Student: The target is the bacterial CdiA-CT RNase A domain-containing protein from Clostridia: MVDLFADVPEGITLNTLQTIRRNLDQVGLYGGHTLRKHTDIQILALKSRLTKEDIRYATSYWDVEVANAVVSGIMRQFFDSSIAAWLKYKGSDWISLIGQFPQTVGYGFRKGEEKLEENLRKACLVLIKDADADWGFRILTSYPMFEGQERRRG

The starting minibinder is: MSRKERMRAAVEASPALSPDAKEHILEKLDKAANGEPVPEPGGFVLTPEDQLALIAIWKELDEEDQ

Computed backbone of the complex, before any changes:
């Protein structure tokens, strides 16, 4: 197994990464205001977004507790793999991560469809590098996903 | 070749990236002269498999630069 922490990026130490690992259940709380933008959103507001913005989907988490649990779960799943590698290598300033869950996490609409979908079980977490943040990154955004959203034509 | 040029070549040649991922990444490279757009809700998102393939490209480019 490759030690993804052998060449820890400048500004992140092995102790910092181990501290983040031990506190993963609390990471979602640090996304505060950003997560609230995607939590408990009114149905009409979701439809309004689809009309006003050039997006294919508009979604919301059920509540902030679900959003925090989802973010923490995605962080746990990818910390030692995709997140560590993203922090180690020179690539994008941000990374998107997809989690899948045994319970529904939220609801939303596809553009052009009247039926509300309430069985969303996938979510996206977007992290952005931030040298001023305690962990060298912060949560940029997070939201429930439709199946097939990872395809450009779906 | 610059790192950006090597990145484009590696993405185009990757056997592991899906066609949708290649299109997305190459579009971002062409538009991101000074920075990448922030992903927005409801937009395209790379699969975990595509994410791993892209990370492998980043790793290769870094190794070449050393």
């Amino acid at each position: 197994m490759v030690d993804l922490f052998a060449d820890v990026p400048e500004g992140i130490t092995l102790n910092t990464l181990q501290t983040i690992r031990r506190n993963l259940d609390q990471v979602g709380l640090y996304g505060g205001h950003t997560l609230r933008k995607h939590t408990d959103i009114q149905i009409l507001a979701l439809k309004s977004r689809l009309t006003k913005e050039d997006i294919r989907y508009a979604t919301s988490y059920w509540d902030v507790e679900v959003a925090n649990a989802v973010v923490s779960g995605i962080m746990r799943q990818f910390f030692d793999s995709s997140i560590a590698a993203w922090l180690k290598y020179k690539g994008s300033d941000w990374i998107s991560l997809i989690g899948q869950f045994p319970q529904t996490v939220g609801y939303g609409f596809r553009k052009g469809e009247e039926k509300l979908e309430e069985n969303l079980r996938k979510a996206c977490l977007v992290l952005i590098k931030d040298a001023d943040a305690d962990w060298g990154f912060r949560i940029l955004t997070s939201y429930p996903m439709f199946e097939g959203q990872e395809r450009r034509r779906g | 070749m610059s790192r950006k040029e090597r990145m484009r070549a590696a993405v185009e040649a990757s056997p592991a990236l899906s066609p949708d991922a290649k299109e997305h990444i190459l579009e971002k490279l062409d538009k991101a002269a000074n920075g990448e757009p922030v992903p927005e809700p409801g937009g395209f998102v790379l699969t975990p498999e595509d994410q791993l393939a892209l990370i492998a490209i980043w790793k290769e480019l870094d190794e070449e630069d050393q």

How does it sit?

Tutor: Its second helix meets target Arg152, the following loop crosses target Trp94, Leu140 and Tyr143, and its third helix lies against target Ile95 and Tyr89. All structures and binding changes here are computed predictions, not measurements.

Student: Round one puts glycine in place of binder Ala32, which has no lasting contact, and proline in place of Val38, which touches target Leu140. What happens?

Tutor: Predicted affinity rises, making this the baseline, the design later swaps build on. Pro38 adds target Trp94 and may stiffen the loop, though either swap could be responsible.

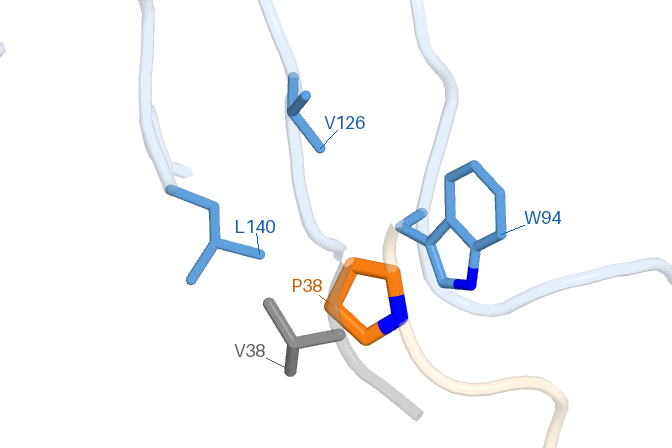
Proline (orange) in place of Val38 (gray), with target Trp94, Val126 and Leu140 (blue). The close-ups each come from a single predicted structure, whose polar contacts are dashed; only those that persist from model to model count as bonds in the text.

Student: What about valine back in place of Pro38, beside target Trp94 and Leu140, and asparagine in place of Gln51, against target Ile95?

Tutor: Predicted affinity holds about level, so the baseline stays. Val38 loses Trp94 while Asn51 hydrogen-bonds to target Ser96's backbone, changes that may cancel.

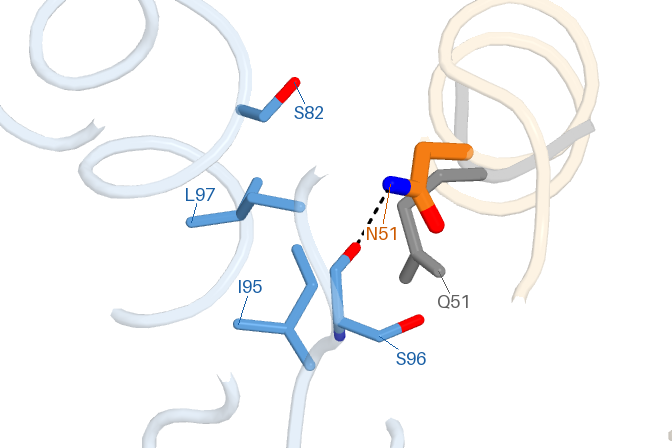
Asparagine in place of Gln51, with target Ile95 and Ser96.

Student: And isoleucine in place of Phe44, which spans target Glu150 to Arg152, with alanine in place of Val45, against target Ile98, Cys124 and Met145?

Tutor: The pair is predicted to destabilize the complex. Ile44 keeps only Arg152, and Ala45 only Ile98. The smaller side chains probably underfill this surface.

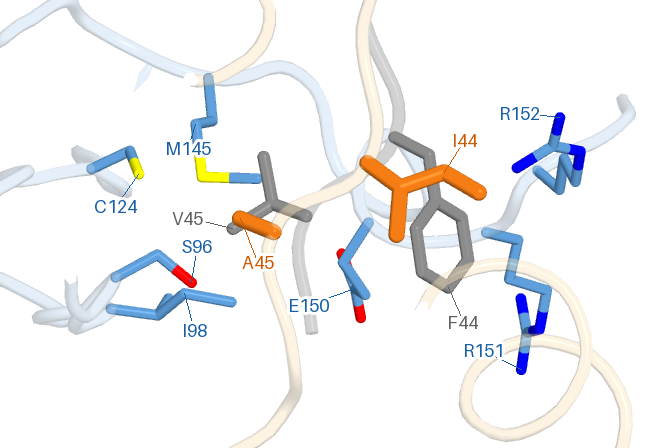
Isoleucine and alanine in place of Phe44 and Val45, with target Ile98, Met145 and Arg152.

Student: Next is glutamine in place of Asp20, which touches target Arg151 and Arg152, and arginine in place of Thr47, on target Glu150.

Tutor: The score is essentially unchanged, and neither stays. Arg47 still meets Glu150. Gln20 loses a hydrogen bond to Arg152, perhaps offset by binder Glu27's new salt bridge to target Arg153.

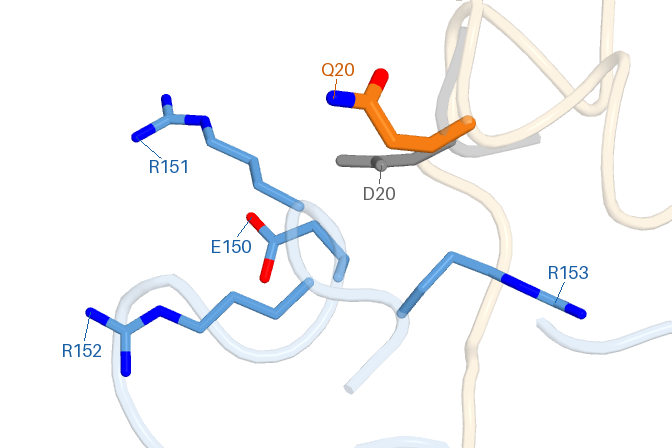
Glutamine in place of Asp20, with target Arg151, Arg152 and Arg153.

Student: How about tyrosine in place of His24, which hydrogen-bonds to target Arg152, and asparagine in place of Gln51, on target Ile95?

Tutor: This is superior by the score and becomes the baseline. Tyr24 rests against target Trp94, and Asn51 bonds to target Ser96's backbone. Either aromatic packing or that bond could help.

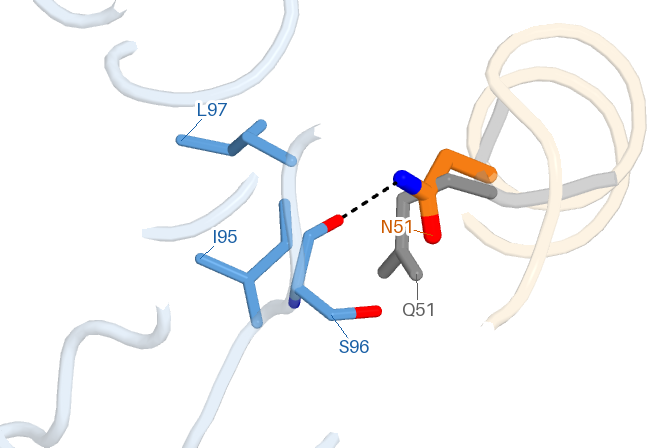
Asparagine in place of Gln51, with target Ile95, Ser96 and Leu97.

Student: Round six has proline in place of Gly35, which grazes target Asp93, and methionine in place of Ile55, against target Ser82, Ala85 and Tyr89.

Tutor: Predicted affinity falls. The binder shifts, and Met55 trades Ser82 for target Trp86 and Ser92. Binder Gly42 gains backbone bonds to target Arg56 and Tyr57, but binder Arg3 and Tyr24 leave target Lys90 and Trp94, possibly costing more.

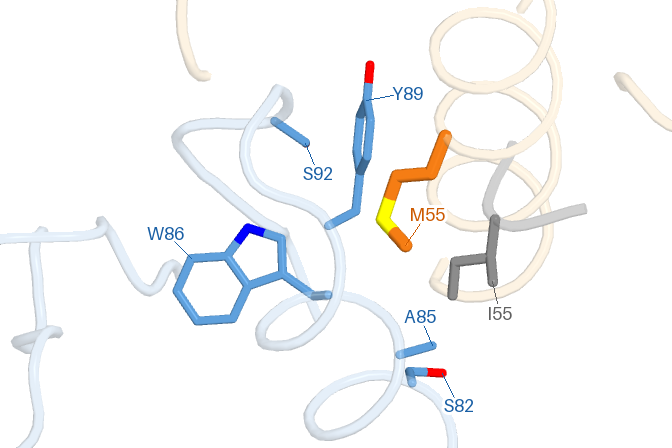
Methionine in place of Ile55, with target Ser82, Trp86 and Tyr89.

Student: What of proline in place of Gly35, near target Asp93, with isoleucine in place of Leu29, which lacks a steady partner?

Tutor: That is inferior by the score. Neither new residue holds the target, and the same Gly42, Arg3 and Tyr24 changes appear, suggesting an indirect effect.

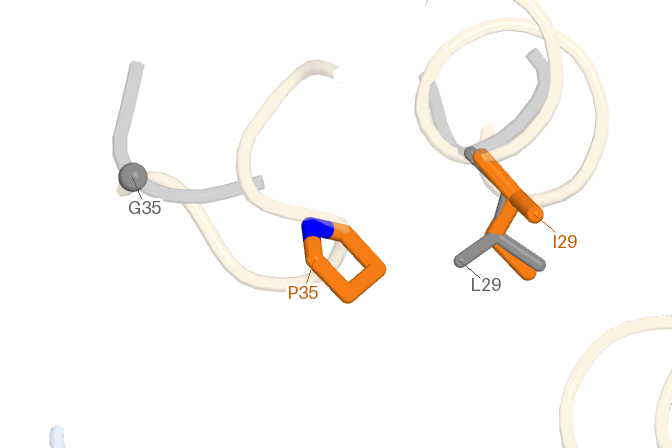
Proline and isoleucine in place of Gly35 and Leu29, with the old binder overlaid on the new pose.

Student: And methionine in place of both Ile55, on target Ser82, Ala85 and Tyr89, and Lys59, also on Tyr89?

Tutor: Predicted affinity falls. Met55 touches target Trp86 and Tyr89, and Met59 moves to target Lys90. That rearrangement recurs, apparently without enough compensation.

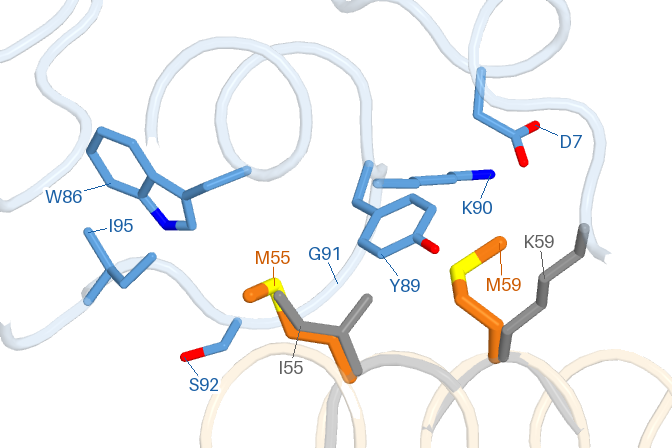
Methionines in place of Ile55 and Lys59, overlaid, with target Trp86, Tyr89 and Lys90.

Student: Round nine puts leucine in place of Glu40, which brushes target His38, asparagine in place of Phe44, on target Glu150, and serine in place of Asp62, on target Tyr89 and Lys90.

Tutor: Predicted affinity falls steeply. The binder cannot be placed reliably, so new contacts are unknown. Losing the aromatic ring is one possible cause.

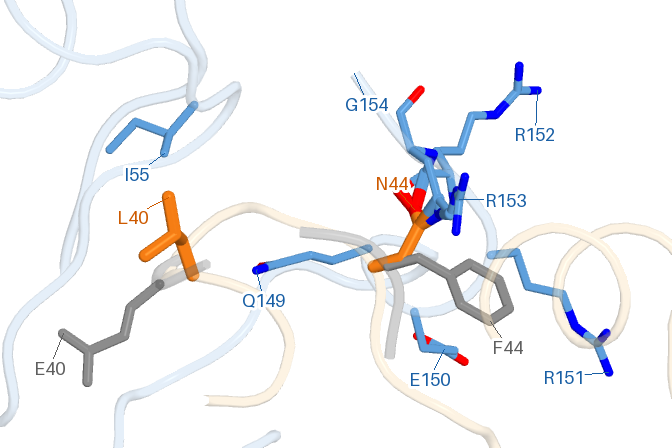
Leucine and asparagine in place of Glu40 and Phe44, with target Glu150 and Arg152.

Student: Consider histidine in place of Asp20, which skims target Arg151 to Arg153, and methionine in place of both Tyr24, on target Trp94, and Asn51, bonded to target Ser96.

Tutor: These are predicted to destabilize the complex greatly. No trustworthy pose emerges to explain why, though methionine cannot replicate asparagine's hydrogen bonding.

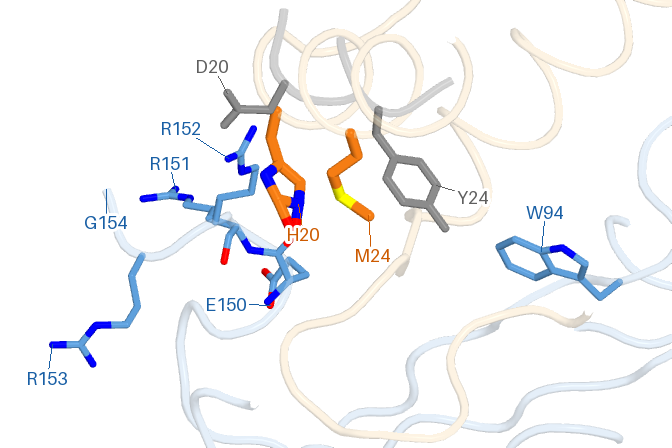
Histidine and methionine in place of Asp20 and Tyr24, with target Trp94 and Arg152.

Student: Now comes proline in place of Gly35, near target Asp93, leucine in place of Glu36, whose backbone bonds to target Trp94, and methionine in place of Ile55, on target Ser82, Ala85 and Tyr89.

Tutor: Predicted affinity rises, and all three join the baseline. Leu36 keeps that bond, Met55 meets target Trp86, Tyr89 and Ser92, and binder Gly42 and Leu46 gain backbone bonds. Only Leu36 distinguishes this from round six, so it makes the difference here, perhaps because an uncharged side chain settles better beside Trp94.

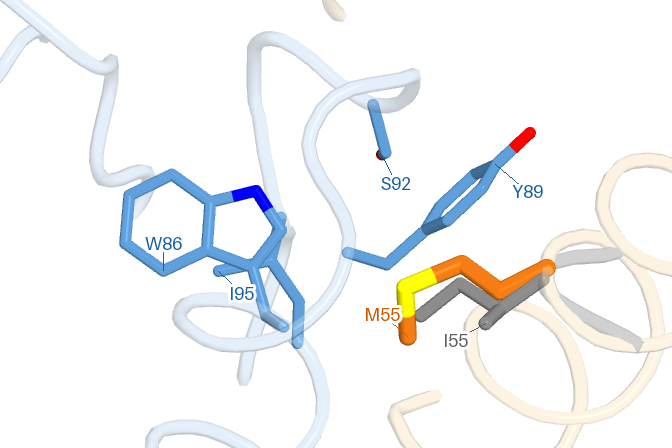
Methionine in place of Ile55, overlaid, with target Trp86, Tyr89 and Ser92.

Student: What about phenylalanine in place of Tyr24, now against target Arg152, and lysine in place of Leu52, against target Ser82?

Tutor: The result is far inferior by the score. Phe24 keeps Arg152, but Lys52 finds no stable partner, and binder Val45 and Leu46 lose backbone bonds. Charge may suit position 52 poorly, though the missing hydroxyl could also matter.

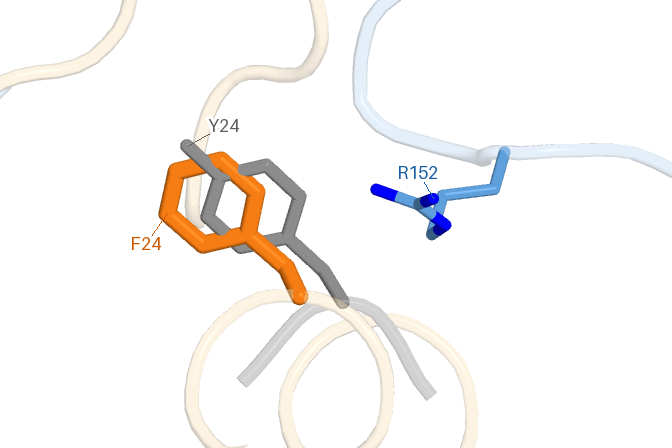
Phenylalanine in place of Tyr24, with target Arg152.

Student: And alanine in place of Pro41, which contacts target His38, Arg49 and Tyr143, with phenylalanine in place of Leu52, on target Ser82?

Tutor: Predicted affinity falls sharply. Phe52 adds target Ala85, while Ala41 retains only Tyr143. A looser loop or a crowded helix could explain it.

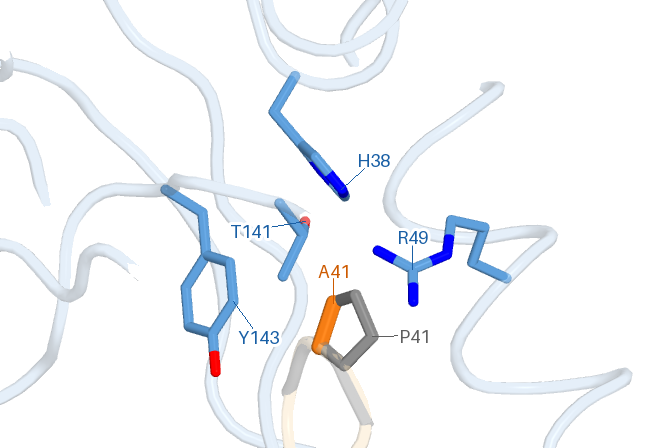
Alanine in place of Pro41, with target His38, Arg49 and Tyr143.

Student: Round fourteen has leucine in place of Asp20, bonded to target Arg152's backbone, and alanine in place of Pro35, which grazes target Asp93.

Tutor: They are predicted to destabilize the complex severely. Ala35 has no lasting contact, Leu20 touches target Arg151 and Arg153, and binder Tyr24 and Glu27 lose Arg152. The network around that arginine seems to unravel.

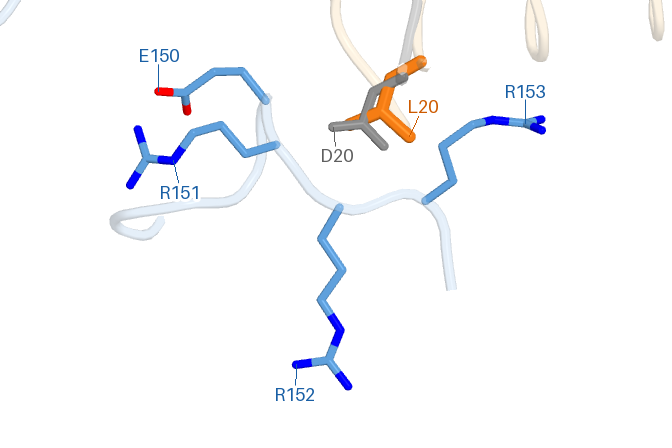
Leucine in place of Asp20, with target Arg151, Arg152 and Arg153.

Student: What follows from asparagine in place of both Lys28, without steady contacts, and Trp58, against target Tyr89?

Tutor: These swaps are predicted to stabilize the complex and enter the baseline. Asn58 still touches Tyr89, Asn28 stays unengaged, and binder Leu36 now leans on target Trp94. Contacts at the swapped positions don't explain the gain.

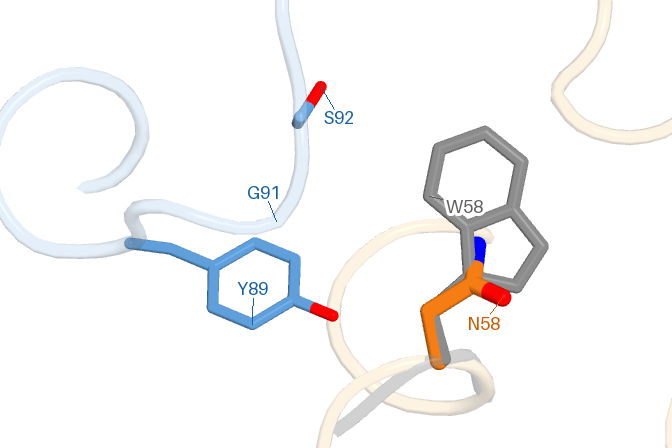
Asparagine in place of Trp58, with target Tyr89, Gly91 and Ser92.

Student: And aspartate in place of both Phe44, along target Glu150 to Arg152, and Asn58, on target Tyr89?

Tutor: By the score, that is far inferior. Asp58 keeps Tyr89, and Asp44 forms salt bridges with target Arg56 and Arg152, but packs less, while binder Val45 loses its backbone bond to target Gln149. Charge pairing probably cannot replace the ring, although Asp58 may contribute.

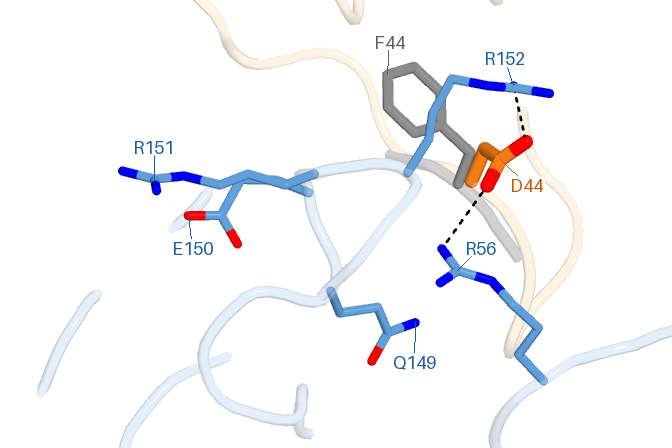
Aspartate in place of Phe44, with target Arg56, Gln149 and Arg152.

Student: Which design leads overall?

Tutor: Round fifteen's, far superior to the start by the score: MSRKERMRAAVEASPALSPDAKEYILENLDKGANPLPPPEPGGFVLTPEDNLALMAINKELDEEDQ

It carries Tyr24, Asn28, Gly32, Pro35, Leu36, Pro38, Asn51, Met55 and Asn58.

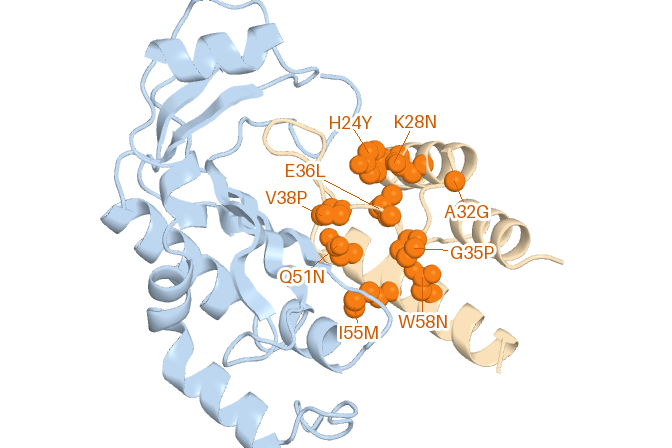
The final complex, with target pale blue, binder pale orange and changed side chains as orange spheres.

Student: What does this target want from a binder?

Tutor: The predictions favor a close-fitting, largely nonpolar binder loop: Leu36 and Pro38 on target Trp94, Pro41 against target His38 and Tyr143, aromatic Phe44 along target Glu150 to Arg152, and Val45 on target Ile98 and Met145, supported by backbone hydrogen bonds. They also favor binder Tyr24 and acidic Asp20, Glu23 and Glu27 around target Arg152, polar Asn51 at target Ser96, and hydrophobic Leu52 and Met55 by target Ser82 and Trp86.

Because swaps come in groups, the warnings are tentative: avoid shrinking binder positions 41, 44 or 45, making 20 hydrophobic, or adding charge or bulk at 52. Pro35 and Met55 are favored only alongside Leu36.